# Tuning a minibinder against Marinobacter LptE

The target is the LPS-assembly lipoprotein LptE from Marinobacter, possibly one domain of it: MGKIDVREPEQADYILRLRGFRQDRRASAITVQAAAAEYTLRQTVDMDVLTRDDLPLIAETRLNSSETYRYDETNVLAKQREEEELRQQLYDRLAQQIIFRLAPLTDSRVTQLREQAVKDQEQDTR

The starting design is a 71-residue minibinder: MKKKKNELEKFRKAYKILLQIIKTAIKKIQRRRKAKTSGKKKKEYEIIISKKMKKLIVKLYQMIKKLLKKN

In silico complex, binder last:
Amino acid sequence: MGKIDVREPEQADYILRLRGFRQDRRASAITVQAAAAEYTLRQTVDMDVLTRDDLPLIAETRLNSSETYRYDETNVLAKQREEEELRQQLYDRLAQQIIFRLAPLTDSRVTQLREQAVKDQEQDTR
Amino acid sequence: MKKKKNELEKFRKAYKILLQIIKTAIKKIQRRRKAKTSGKKKKEYEIIISKKMKKLIVKLYQMIKKLLKKN
């Protein structure tokens, strides 16, 4: 619970921002009667990472996960459970992608990014 | 040997905790969604990644890379 409370400015925590989460469901196969035979569930989220003093560490990027499933209207309750399980898998895949994006942020990489940002600020303010 | 396995399990548990934190954050954005998605504004959620957590992520990833492949 209190693990994130203690930090120094030069040892500041990183802020992961998640924005614009979307989930949609689209028919990806139809029957000759124009009824959906398959759906594709897709989840997207935009992420970026910065320090508390607004140093960008990871530029904003859009992440996706998707999966296709067959639709069966004969048992709506069973299909709702399948969809919920699939949604959980898609959440897991998005979270895994986010963690993978965090993995290269070593201390040396962050120091490098900070030094470059200071140089860029000095040039841009002219 | 058994101690090395215990260290790996410790890192694996930390990874699962972080995974759950991120997944929960995504779900919270989704749950605020239906009343809010009619607006153009993107819903935002901030997760503070402590320096300790970042080190665990980096270390875990490096260990996994070593285990998956030599070279």

The site combines a helical face with an exposed strand edge. The binder's first helix lies against target Tyr91, Ala95 and Ile99, its strand pairs with the target backbone from Tyr14 to Gly20, and its second helix sits near target Ala103 and Asp107.

All structures and outcomes here are computed, with no experimental measurements behind them. Each variant is compared with the template, meaning the best design so far.

## K51M

If we make K51M, do we lose affinity?

Prediction: Yes, affinity falls. Lys51, in the binder's second helix, hydrogen-bonds through its backbone to target Asp13. With methionine that bond disappears, leaving only glancing contact with target Gln11, Asp13 and Asp107. A positive side chain probably suits this acidic neighborhood better.

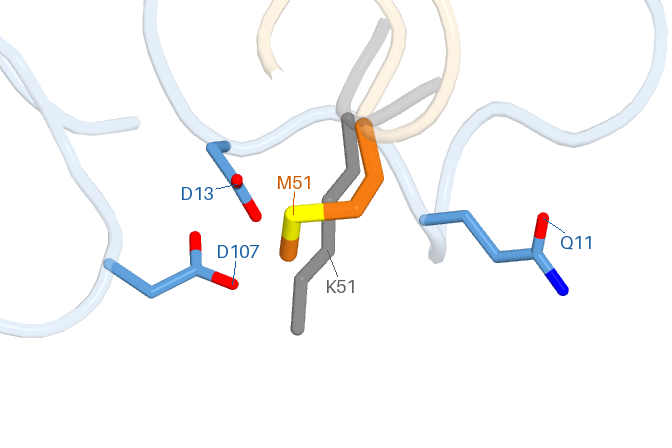
K51M near target Gln11, Asp13 and Asp107, with the old side chain in gray, the new one in orange and target residues in blue. Here and below, any dashes link polar atoms that lie close in one sampled model; only those that persist from model to model count as bonds in the text.

## Y15F

Is Y15F a neutral change for binding?

Prediction: No, it's detrimental. Tyr15, in the binder's first helix, rests against target Ile99, and so does phenylalanine. The mutation removes only a hydroxyl group, and the contacts don't reveal why that matters.

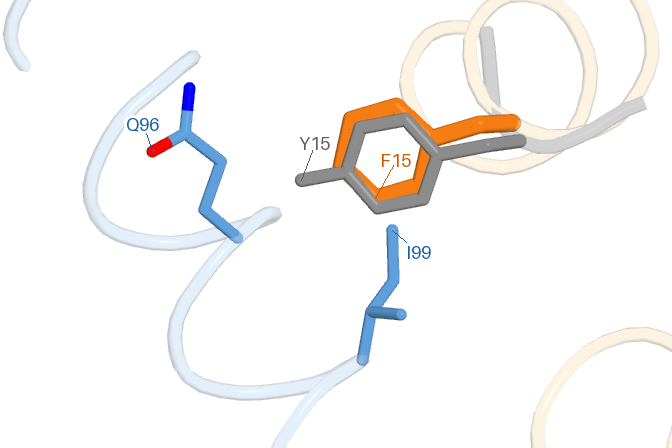
Y15F beside target Gln96 and Ile99.

## L18Y

Does the L18Y variant lose or gain affinity relative to the template?

Prediction: It loses affinity. Binder Leu18 sits a helical turn from Tyr15 and also leans on target Ile99. Tyrosine only grazes that residue, suggesting that a long, flat ring fits here less well than a compact, branched side chain.

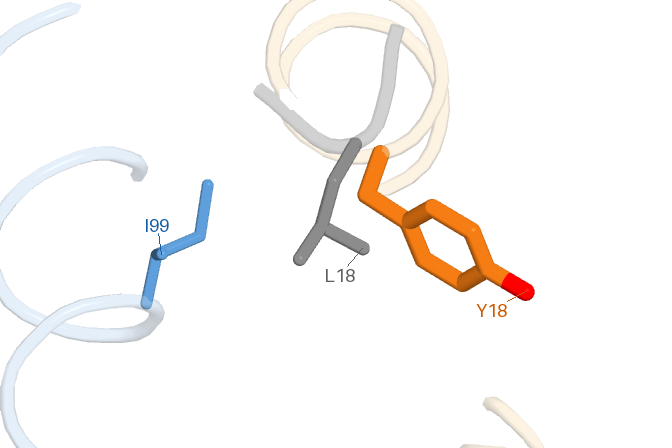
L18Y next to target Ile99.

## K23E

Does making K23E cost us affinity?

Prediction: Yes, affinity drops. Lys23, in the binder's first helix, lies against target Tyr91 and Asp92 and forms a salt bridge with the aspartate. Glutamate keeps the packing and adds a hydrogen bond to the Asp92 backbone, but it brings two negative charges together. Trading attraction for repulsion is the likely cost.

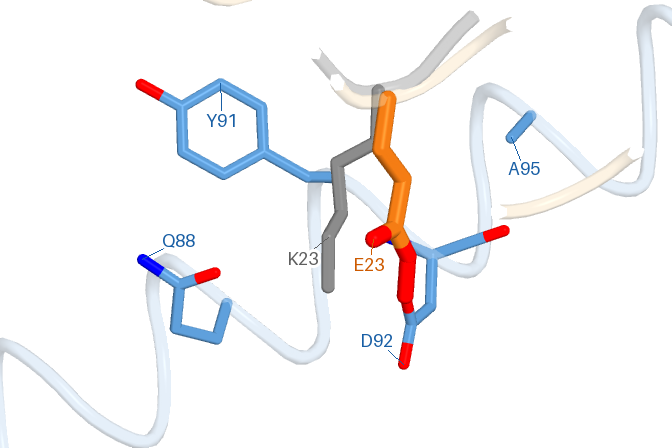
K23E among target Gln88, Tyr91, Asp92 and Ala95.

## E46W+K54Y

Is E46W+K54Y neutral as far as binding goes?

Prediction: No, it's detrimental. In the template, Glu46 on the binder's strand contacts target Ile15 and Arg17. Lys54, in the second helix, packs against and hydrogen-bonds to target Tyr14 while forming a salt bridge with Asp107. The variant cannot be placed reliably on the target, so its contacts are unknown and neither mutation can be singled out.

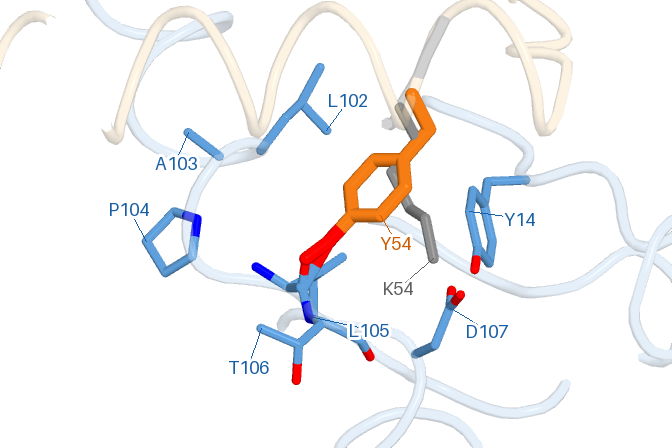
K54Y with nearby target residues, including Tyr14, Leu102, Leu105 and Asp107.

## Y15V

Could you tell me whether Y15V loses or gains affinity?

Prediction: It loses affinity. Valine still reaches target Ile99 from the binder's first helix, just as tyrosine does. Since phenylalanine also falls short here, a hydrophobic contact alone seems insufficient to replace Tyr15.

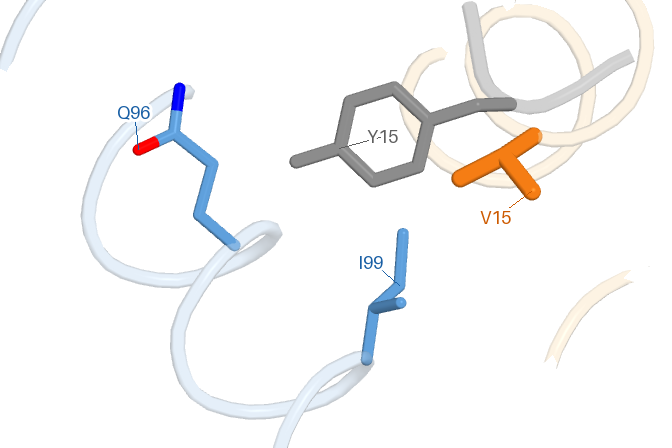
Y15V beside target Gln96 and Ile99.

## K43N+I48P

If we make K43N+I48P, do we lose affinity?

Prediction: No, we gain it. In the loop before the binder's strand, Asn43 keeps the backbone hydrogen bond that lysine makes with target Gly20. On the strand, Ile48 rests against target Asp13, whereas proline only brushes Ala12, Tyr14 and Ile15.

Nearby, binder Ile49 gains a backbone hydrogen bond with target Asp13, and binder Lys51 and Lys54 settle against that same residue. Binder Ile22 loses contact with target Leu16, and binder Glu44 loses its salt bridge to Arg19. Proline's restricted backbone may help extend the strand pairing, though the two mutations' effects cannot be separated. Both are carried forward in the new template.

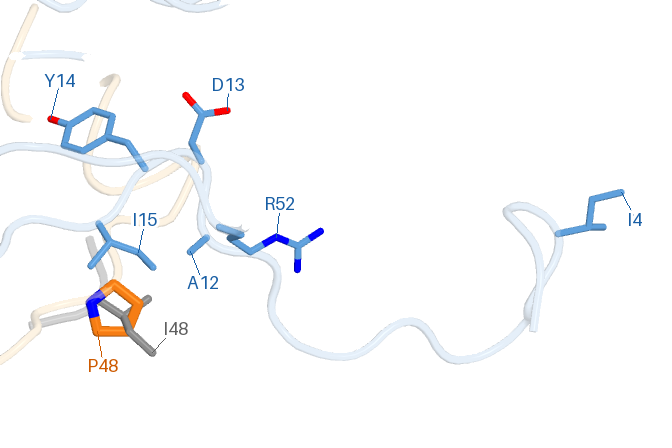
I48P with nearby target residues, including Ala12, Asp13, Tyr14 and Ile15.

## E44D+S50A

Does E44D+S50A leave binding unchanged?

Prediction: No, it's detrimental. Glu44, on the binder's strand, lies against target Arg19, and aspartate keeps that contact while adding a salt bridge. In the following loop, binder residue 50 skims target Gln11, Ala12 and Asp13 as either serine or alanine. These contacts don't explain the setback, which could come from either mutation.

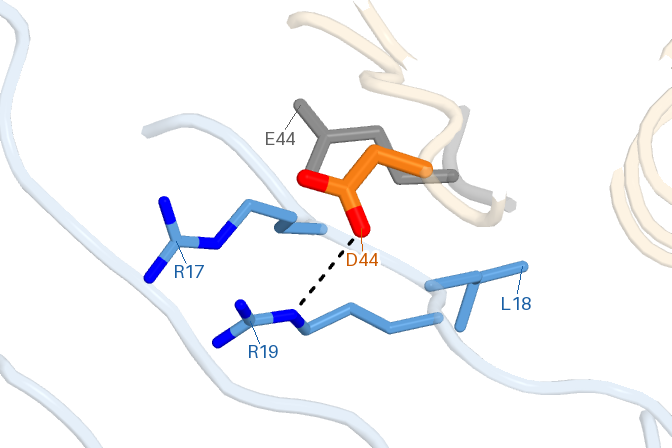
E44D near target Arg17, Leu18 and Arg19.

## Y45F+I47P

Relative to the template, does Y45F+I47P gain or lose affinity?

Prediction: It loses a great deal. Binder Tyr45 and Ile47 form the middle of the strand pairing, making backbone hydrogen bonds with target Leu18 and Leu16 respectively. Ile47 also packs against Leu16. The variant has no dependable modelled pose. Proline lacks the backbone NH needed to donate a hydrogen bond, making I47P the natural suspect, although Y45F may contribute.

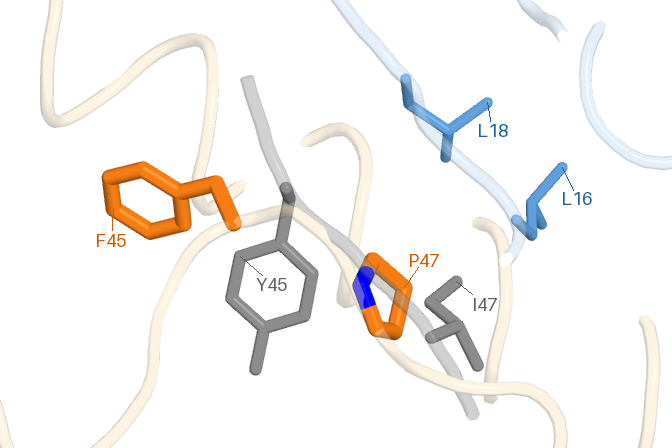
I47P and Y45F opposite target Leu16 and Leu18.

## E44G

Do we lose affinity by making E44G?

Prediction: Yes, affinity falls. Glycine removes the binder side chain that lies against target Arg19, leaving only faint contact with Leu18 and Arg19. Binder Arg33 also comes close to target Arg22, a like charge. The lost packing, that repulsion and a more flexible strand could all play a part.

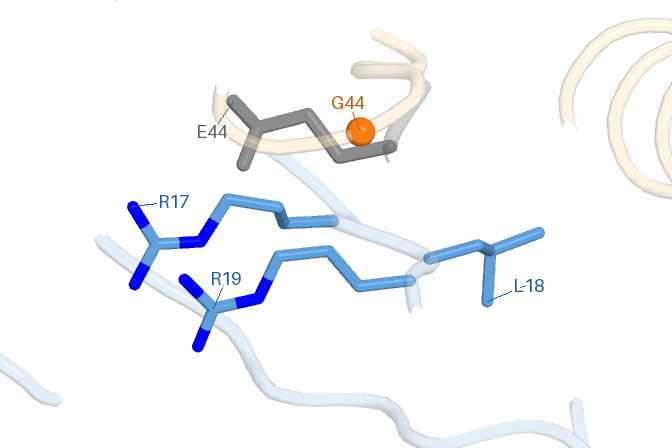
E44G near target Arg17, Leu18 and Arg19.

## Y15R

Is Y15R neutral for binding?

Prediction: No, it's detrimental. Arginine gives up tyrosine's contact with target Ile99 and only just reaches Gln96. Elsewhere, binder Ile49 gains packing with target Leu16, while binder Lys54 loses it with Asp107. Taken with the phenylalanine and valine variants, this suggests that the position prefers tyrosine's particular combination of ring and hydroxyl.

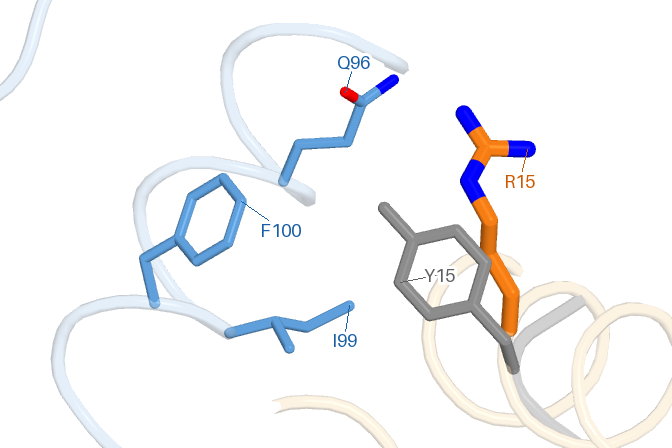
Y15R beside target Gln96, Ile99 and Phe100.

## A25M+N43L

Which way does affinity move with A25M+N43L?

Prediction: It falls sharply. In the binder's first helix, residue 25 hardly meets target Leu18 as either alanine or methionine. In the loop, Leu43 retains asparagine's backbone bond to target Gly20. Binder Leu19 even gains contact with target Asp92, and binder Glu44 recovers its salt bridge to Arg19. The contacts offer no explanation for so large a loss.

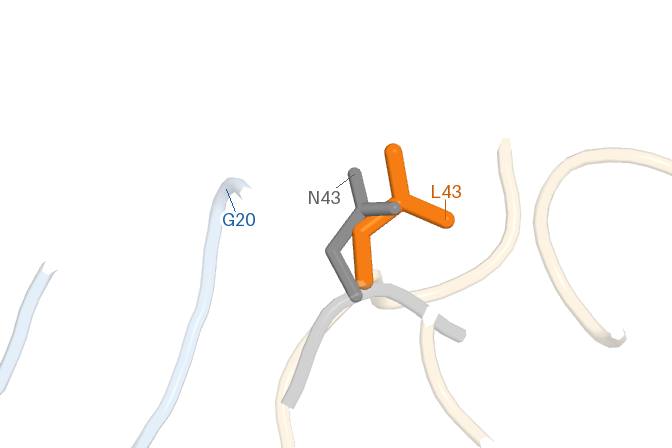
N43L next to target Gly20.

## P48A+Y61W

If we make P48A+Y61W, does affinity suffer?

Prediction: Yes, it falls. On the binder's strand, Ala48 brushes target Ala12, Tyr14 and Ile15 much as proline does. In the second helix, Trp61 keeps tyrosine's contact with target Ala103 and adds Phe100. Losing proline's rigidity might outweigh the extra contact, but the bulkier tryptophan could equally be responsible.

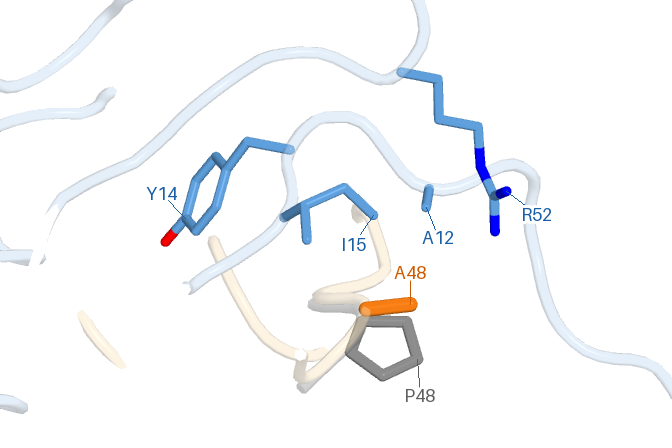
P48A near target Ala12, Tyr14, Ile15 and Arg52.

## I22R+K23F

Is I22R+K23F a neutral change as far as binding goes?

Prediction: No, it's strongly detrimental. In the binder's first helix, Ile22 nestles among target Ala95, Ile98 and Ile99, while Lys23 contacts Tyr91 and forms the salt bridge with Asp92. Neither replacement holds a lasting contact with the target, and the binder shifts position.

Binder Tyr15 leaves target Ile99, and binder Leu19 leaves Ala95 and Gln96. New hydrogen bonds form from binder Asn43 to the target Phe21 backbone and from binder Ser50 to target Glu10. These apparently cannot offset putting a charge on a hydrophobic patch while also removing a salt bridge.

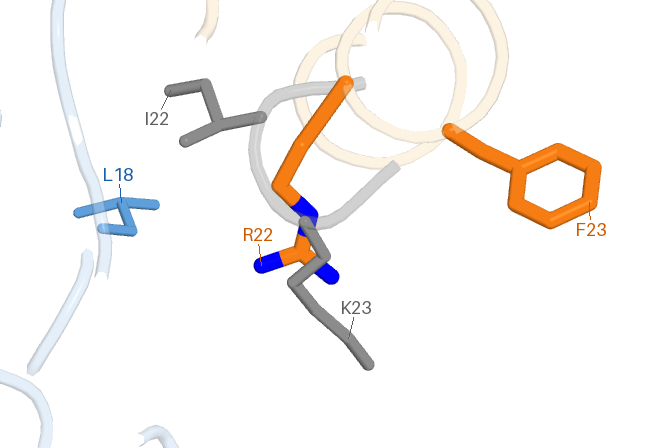
I22R and K23F with target Leu18, the old binder overlaid on the new pose.

## E44A

Does the E44A variant lose or gain affinity?

Prediction: It loses affinity. Alanine on the binder's strand still contacts target Arg19, so the contacts alone don't account for the loss. Aspartate, glycine and alanine are all shorter than glutamate, which hints that reach matters here, although the aspartate variant also carries S50A.

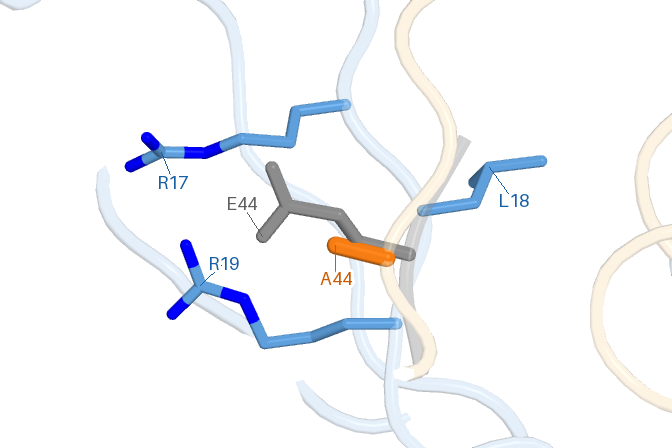
E44A near target Arg17, Leu18 and Arg19.

## K54L

If we make K54L, do we lose affinity?

Prediction: No, we gain a great deal. In the template, Lys54 in the binder's second helix lies against target Asp13, Tyr14, Leu105 and Asp107, forming salt bridges with both aspartates. Leucine gives up those bridges and settles among Tyr14, Leu102 and Leu105.

The neighbors adjust too. Binder Ile22 and Ile49 gain contact with target Leu16, and binder Ile47 with Leu18. Binder Ile49 loses packing with Tyr14, and binder Ile57 with Leu102 and Ala103. Filling a hydrophobic pocket appears to be worth more than the charge pairs at its rim. The earlier tyrosine at this position may have been too bulky, though it came paired with E46W. K54L is carried forward.

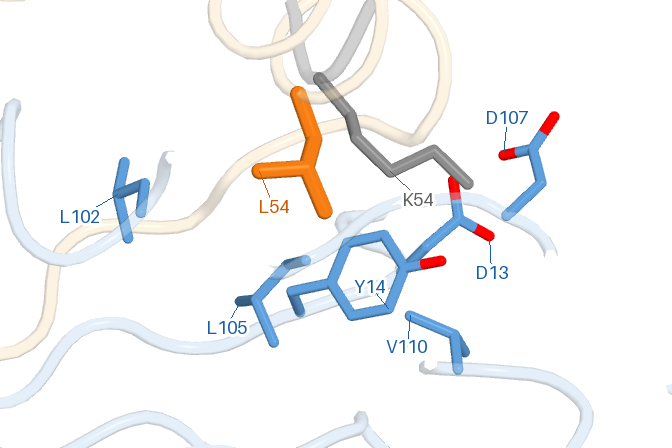
K54L with nearby target residues, including Asp13, Tyr14, Leu102, Leu105 and Asp107.

## The resulting design

The best design overall is K43N+I48P+K54L: MKKKKNELEKFRKAYKILLQIIKTAIKKIQRRRKAKTSGKKKNEYEIPISKKMLKLIVKLYQMIKKLLKKN

It is predicted to bind much better than the starting design, and its interface is modelled with confidence. In this complex, binder Lys55 forms a salt bridge with target Asp107, and binder Glu44 again forms one with Arg19.

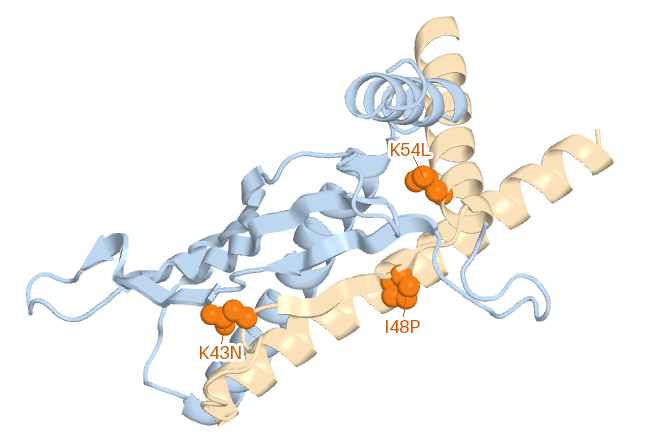
The whole final complex, with the target in pale blue, the binder in pale orange and the side chains that differ from the start as orange spheres.

## What this target wants from a binder

Along the binder's first helix, the predictions favor Tyr15, Leu18 and Ile22 around target Ile99, with a positive Lys23 facing Asp92. Binder Leu19, Ile26 and Ile29 extend the hydrophobic surface, though they were not varied.

On the strand, they favor intact backbone pairing through binder residues 43, 45, 47 and 49, with glutamate at 44 beside target Arg19. Asn43 and Pro48 are favored as a pair. In the second helix, they favor lysine at 51 near target Asp13 and, most clearly, leucine at 54 against target Tyr14, Leu102 and Leu105.

The predictions argue against a negative charge at binder position 23, a shorter side chain at 44, and tyrosine at 18. Proline at 47 and arginine at 22 also look best avoided, although each was tried only alongside another mutation.